Edits to a nanobody against a heavy-metal-associated domain

The target was a heavy-metal-associated domain-containing protein from Bacilli.

Target sequence: MKTYRMTVRGMTCTGCEQHVARALGAIGAKLMDVSFQRGEAVFALPEDTDVDMARQAVQNAHYEPGDIFRLFLG

Starting nanobody, numbered sequentially along the chain: EVQLVESGGGLVQPGRSLTLSCAASGFIFSDYDFGWYRQAPGKQRELVAAIRGQGTEYADSVKGRFTISRDNAKNSIYLQMNSLRPEDTALYYCAAWTLGGRFEMYWGQGTQVTVSS

The predicted pose of the binder on its target:
Amino acid sequence: MKTYRMTVRGMTCTGCEQHVARALGAIGAKLMDVSFQRGEAVFALPEDTDVDMARQAVQNAHYEPGDIFRLFLG
Amino acid sequence: EVQLVESGGGLVQPGRSLTLSCAASGFIFSDYDFGWYRQAPGKQRELVAAIRGQGTEYADSVKGRFTISRDNAKNSIYLQMNSLRPEDTALYYCAAWTLGGRFEMYWGQGTQVTVSS
């Protein structure tokens, strides 16, 4: 699995965090952190999953995705 | 205060080598993972290489040509770039992150690498 950090705008509470987590989970993501205060999600995707699917999942949940950075977590 | 300061960028001819350095301060160096990212004009910032105490990872486009290393005694991270190609031209950033508790990520200011005849 590959780990990413993505900007997510429009989250205002912990309910929004759960909504984003479920949307990303639906495409096979393993959630590591979602923070409405920092406006970001940290998650892992299967290596054959296109990271643009994560953008689409967040958009479909009515949040605005931003920059995505690949991370290495060992 | 967290600081990451890159150095070593420049203009080089294709096929040549450069070494980038990143000096880290303001945090416990061993608690963080580190990476080099690059951003070419009109493209998104991409991971080039990353190091965590027991492992490394490289982008496919640089495997076999680039090597990341760290020196814990000097609180420094390095990127050895060999066999440089014009497509390696980018602004190179040092980054540090940790998931111990809440996610934290820090960036340097970047150092320009230009590979051109």

All structures and binding outcomes described here were computed, not measured.

1. The first variant combined W97→L, R102→Q and F103→R in the nanobody's CDR3, and was a poorer predicted binder than the start. It gave up two aromatic side chains and shifted a positive charge along the loop. Neither design could be placed reliably on the target, so no contacts explained the difference. The start remained the incumbent, the best design so far.

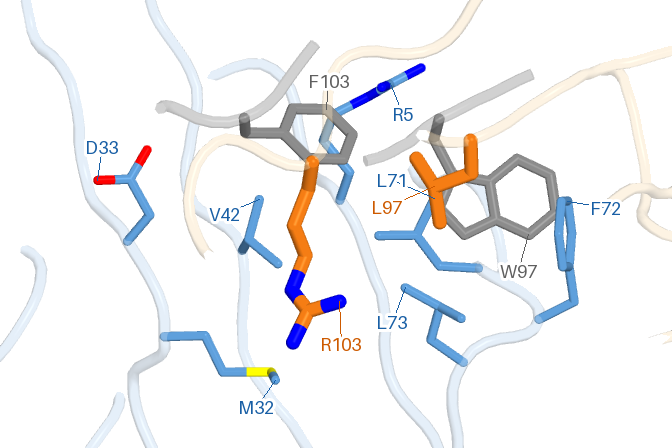
F103→R and W97→L, with old side chains gray, new ones orange, and target residues, including V42, L71 and F72, blue. These views use one predicted model apiece and draw its polar contacts as dashes; a bond that most other predictions lack is treated as absent in the text.

2. With D31→R and F34→L in CDR1 and T98→R in CDR3, the nanobody became a far better predicted binder. It now adopted a defined pose, yet none of the new side chains made a consistent contact with the target. The effect may have been indirect, through loop shape or added positive charge, and could not be assigned to any one edit. All three were carried forward in the new incumbent.

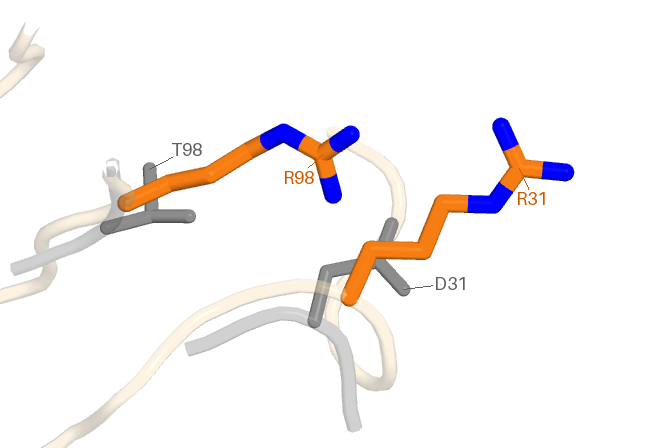
D31→R and T98→R, with no target residue near enough to be drawn.

3. The CDR3 edits W97→I, F103→L and E104→I gave a poorer predicted binder than the incumbent. W97 had rested against target L73, and I97 reached F72 as well. F103 had met target V42, and L103 added R5 and L71, while position 104 stayed out of contact. Binder D33 and Y37 also gained contacts. This broader interface did not account for the decline, though smaller aliphatic groups may have filled the surface less well than rings.

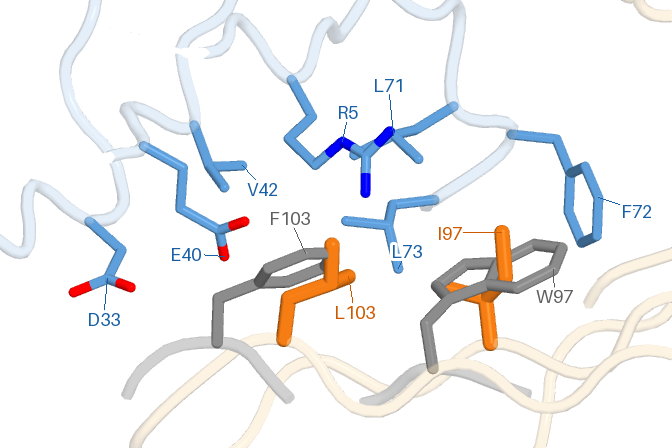
F103→L and W97→I among target residues including R5, V42, L71, F72 and L73.

4. D33→T in CDR1, G55→K in CDR2 and E104→I in CDR3 made a comparable predicted binder, and the incumbent stayed. Binder D33 had only grazed target L73, whereas T33 and K55 both lay against it; I104 found no partner. Binder E57 gained a salt bridge to target R70, L47 met the same arginine, and W97 reached target L71. These gains were perhaps offset as binder R52 drew away from target G74, and L99 from L73.

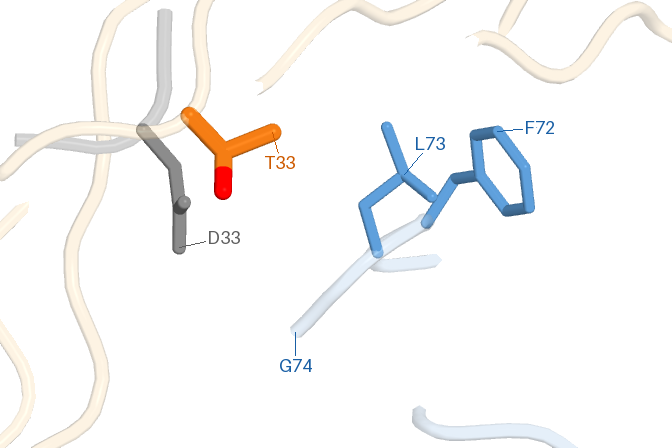
Binder D33→T beside target F72, L73 and G74.

5. A50→W, in CDR2, produced a far poorer predicted binder. The alanine had made no consistent target contact, but with tryptophan the complex lost its defined pose. The likely reason was a lack of room for an indole: a side chain without contacts does not necessarily have free space around it.

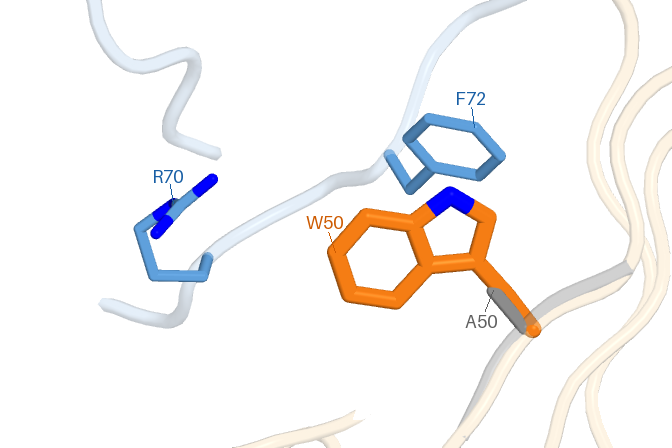
A50→W laid onto the earlier design's pose, with target R70 and F72.

6. The variant with A50→M was also a much poorer predicted binder than the incumbent, and again no reliable pose emerged. Methionine is slimmer and more flexible than tryptophan, so the result suggested that even moderate bulk was hard to accommodate here.

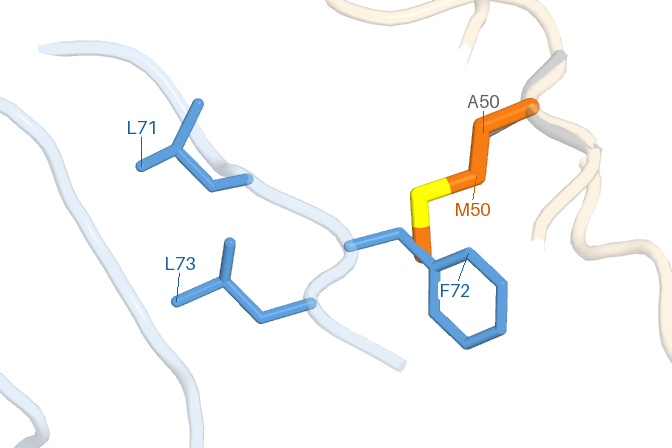
A50→M laid onto the earlier design's pose, with target L71, F72 and L73.

7. The CDR1 edit D33→N yielded a better predicted binder, which became the incumbent. Where the aspartate had skimmed target L73, the asparagine packed against it and hydrogen-bonded to the backbone of F72 and G74. An amide can both donate and accept hydrogen bonds, and it probably suited the end of the target chain better than a negative charge did. Binder L47 and E57 also engaged target R70, and W97 reached L71. Those same contacts had appeared in variant 4 without a net gain, which pointed toward the amide's own role.

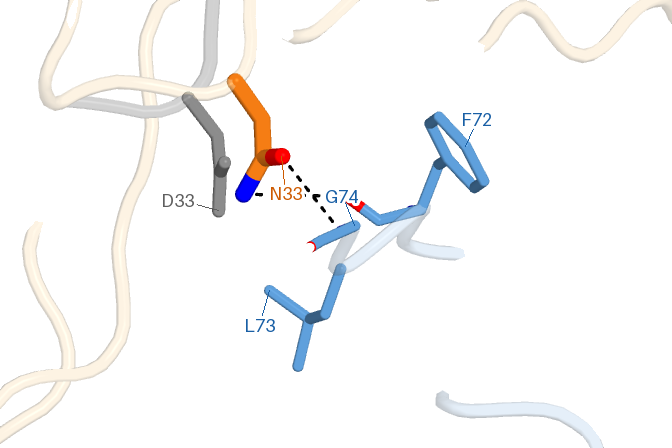
Binder D33→N beside target F72, L73 and G74.

8. After E57→W in CDR2, the nanobody was a far poorer predicted binder. The glutamate had formed a salt bridge with target R70 while lying against F72; the tryptophan variant had no dependable pose. Loss of the charge pair, added bulk, or both could have been responsible.

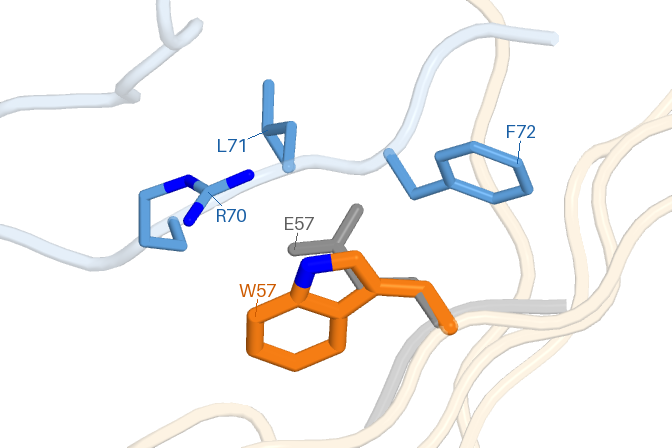
E57→W laid onto the earlier design's pose, with target R70, L71 and F72.

9. F103→N, in CDR3, left a much poorer predicted binder. The phenylalanine had sat on the target's strands among R5, D33, E40, V42 and L71, with its backbone hydrogen-bonded to target D33. With asparagine the pose was no longer defined. A short polar group presumably could not replace the ring's cover over V42 and L71.

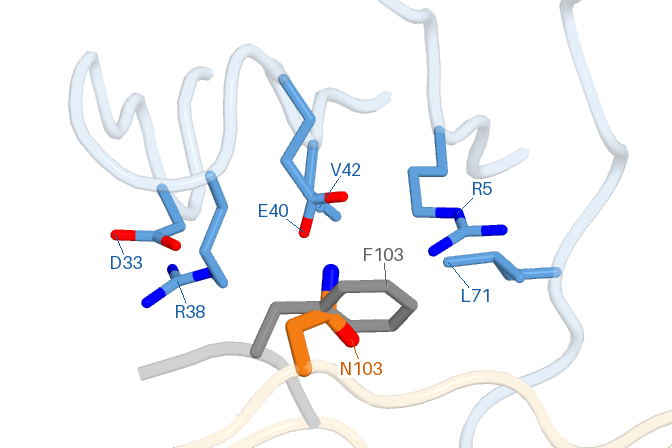
F103→N with target R5, D33, R38, E40, V42 and L71.

10. The variant carrying G55→S in CDR2 was a better predicted binder and took over as incumbent. Serine, like glycine, only brushed target F72. Binder N33 traded its hydrogen bond to the F72 backbone for packing on that residue, while L47 lost target R70 and F103 lost target E40. These shifts offered no clear explanation, although serine may have steadied the loop by restricting its backbone.

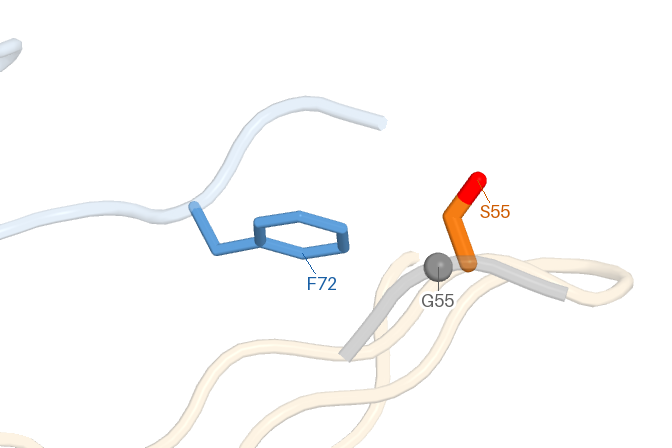
G55→S beside target F72.

11. Together, the CDR2 edits A50→M, S55→L and T56→Y made a far poorer predicted binder. In the incumbent, A50 lay against target F72, with S55 and T56 at that residue's edge. The variant took a different pose, in which M50 met target K30 and M32 while L55 and Y56 had no lasting contacts. Variant 6 made the methionine a plausible cause, but the other edits could have contributed.

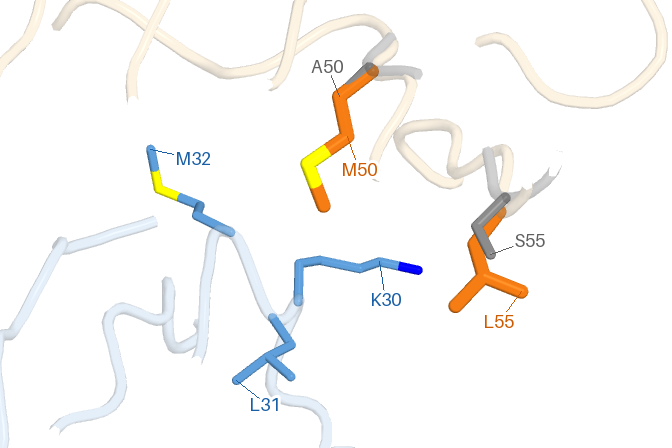
A50→M and S55→L, with the old binder laid onto the new pose near target K30, L31 and M32.

12. F103→W resulted in a much poorer predicted binder. The indole kept target D33, V42 and L71 and added a hydrogen bond to E40, but the packing on R5 and the backbone bond to D33 disappeared. Farther off, binder N33 and R52 both lost their hydrogen bonds to target G74, and N33 left F72. The larger ring seemed to fit only at a cost to the rest of the interface.

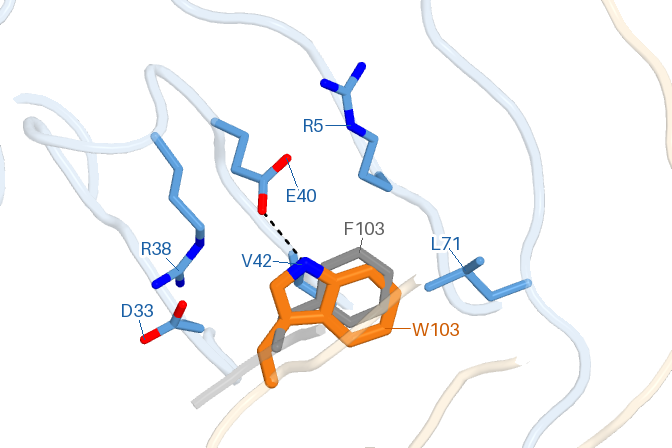
F103→W with target R5, D33, R38, E40, V42 and L71.

13. With I51→P in CDR2, the design was a far poorer predicted binder. Neither residue did more than graze target F72, but binder A50 and N33 both lost their packing on it, and N33 lost its bond to target G74. Proline restricts the backbone and lacks an amide hydrogen, so it may have distorted the support for these neighbors.

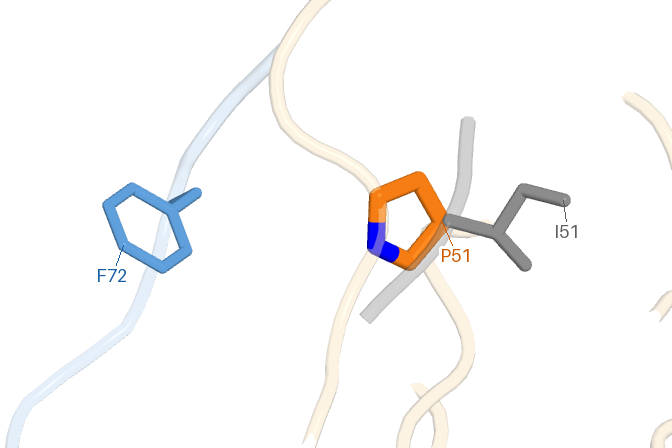
I51→P beside target F72.

14. R52→T in CDR2, joined by R102→K and F103→Y in CDR3, gave a much poorer predicted binder. R52 had hydrogen-bonded to the backbone of target G74, whereas T52 lay against F72 and L73. R102 had sat close to the like charge of target R38, while K102 merely brushed target D33. Y103 kept much of the ring's packing but lost the backbone bond to target D33, and binder N33 let go of F72 and G74. The lost hydrogen bonds plausibly outweighed any relief of repulsion and new packing by binder L47 and S55, though no edit could be singled out.

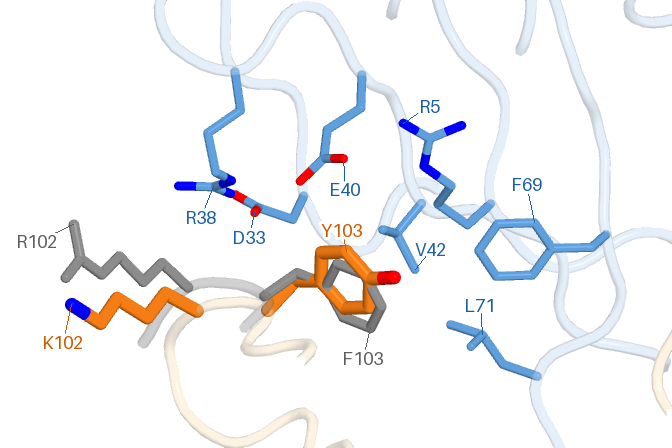
F103→Y and R102→K among target residues including R5, D33, R38, V42 and L71.

15. The N33→A variant was a far poorer predicted binder. Asparagine had packed against target F72 and bonded to the G74 backbone; alanine, with no polar group, scarcely reached F72 and L73. Binder R52 also lost G74, and L99 lost target M32, although F103 regained E40. The amide appeared to help hold the target's tail where other residues could engage it.

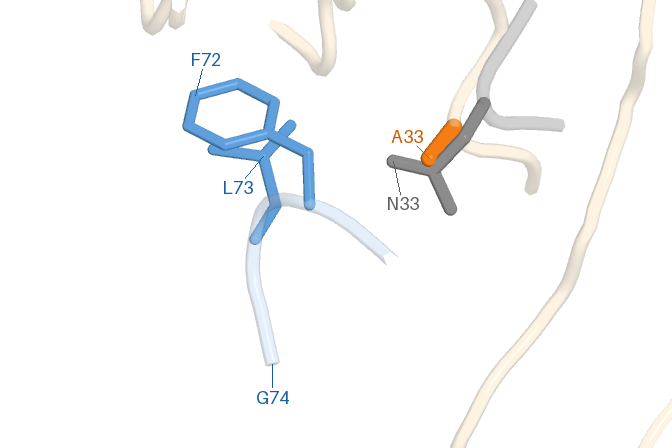
N33→A beside target F72, L73 and G74.

16. F103→K turned the incumbent into a much poorer predicted binder, with no trustworthy pose. Lysine might have seemed a match for target D33 and E40, but it offered no flat nonpolar face for V42 and L71. That packing apparently mattered more than a possible charge pair.

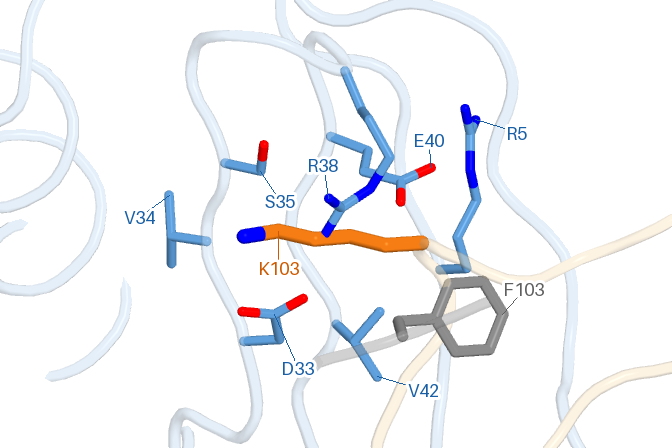
F103→K laid onto the earlier design's pose, with target residues including R5, D33, E40 and V42.

17. Combining R52→E, W97→P and R102→K produced a far poorer predicted binder, which could not be placed reliably. In the incumbent, R52 had held target G74, R102 had leaned on R38, and W97 had covered L71 and F72 while bonding to the F72 backbone. A negative charge near the target's C-terminus and a proline in place of the indole were both plausible liabilities, but their effects were not separated.

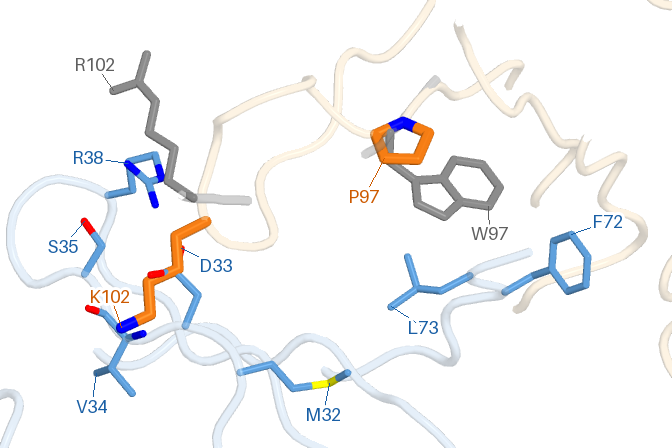
W97→P and R102→K laid onto the earlier design's pose, with target residues including M32, R38, F72 and L73.

18. With F103→H, the nanobody was a much poorer predicted binder and had no well-defined pose. Histidine kept an aromatic ring, but a smaller and more polar one. Aromaticity alone therefore seemed insufficient for the patch around target V42 and L71.

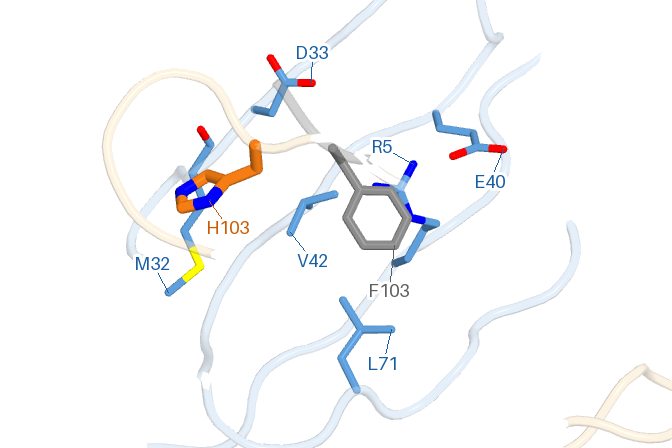
F103→H with target R5, M32, D33, E40, V42 and L71.

19. L99→K, in CDR3, made a far poorer predicted binder. Leucine had bridged target M32 and L73, whereas lysine kept no stable contact. Binder N33 came away from target F72, and both N33 and R52 lost their bonds to G74. A charged group was probably ill suited to these two nonpolar partners.

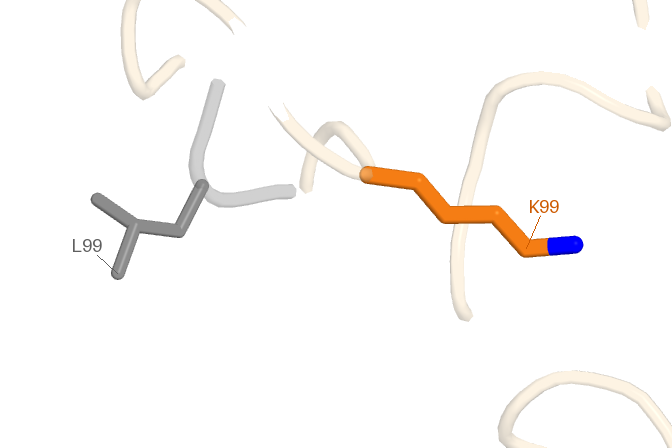
L99→K, with the old binder laid onto the new pose and no target residue near enough to be drawn.

The best design overall was variant 10, which carried D31→R, D33→N, F34→L, G55→S and T98→R. It was a far better predicted binder than the start, and its interface was modelled with confidence.

Final sequence: EVQLVESGGGLVQPGRSLTLSCAASGFIFSRYNLGWYRQAPGKQRELVAAIRGQSTEYADSVKGRFTISRDNAKNSIYLQMNSLRPEDTALYYCAAWRLGGRFEMYWGQGTQVTVSS

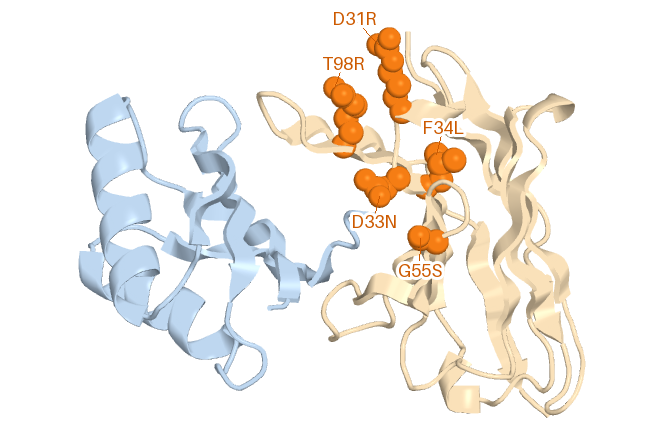
The whole final complex, with the target pale blue, the binder pale orange, and side chains that differ from the start as orange spheres.

The predictions favored a binder that combined nonpolar packing on the target's strands with hydrogen bonds to its C-terminal backbone. On the strands, binder position 103 called for phenylalanine, set against target R5, D33, V42 and L71; asparagine, lysine, histidine and tryptophan each gave a far poorer predicted binder. Position 99 suited a nonpolar side chain between target M32 and L73. Binder W97 covered target L71 and F72, though it was never edited alone, and the unedited Y37, M105 and W107 gathered around target F69.

Along the target's tail, the predictions favored a neutral amide at binder position 33, which shared the G74 backbone with binder R52. They also favored a small alanine at 50 against target F72, glutamate at 57 opposite target R70, and serine over glycine at 55. Binder R31, L34 and R98 helped as a set, without steady contacts of their own. The changes to avoid were bulk at 50 or 57, proline at 51, lysine at 99, and loss of the amide at 33 or the phenyl ring at 103.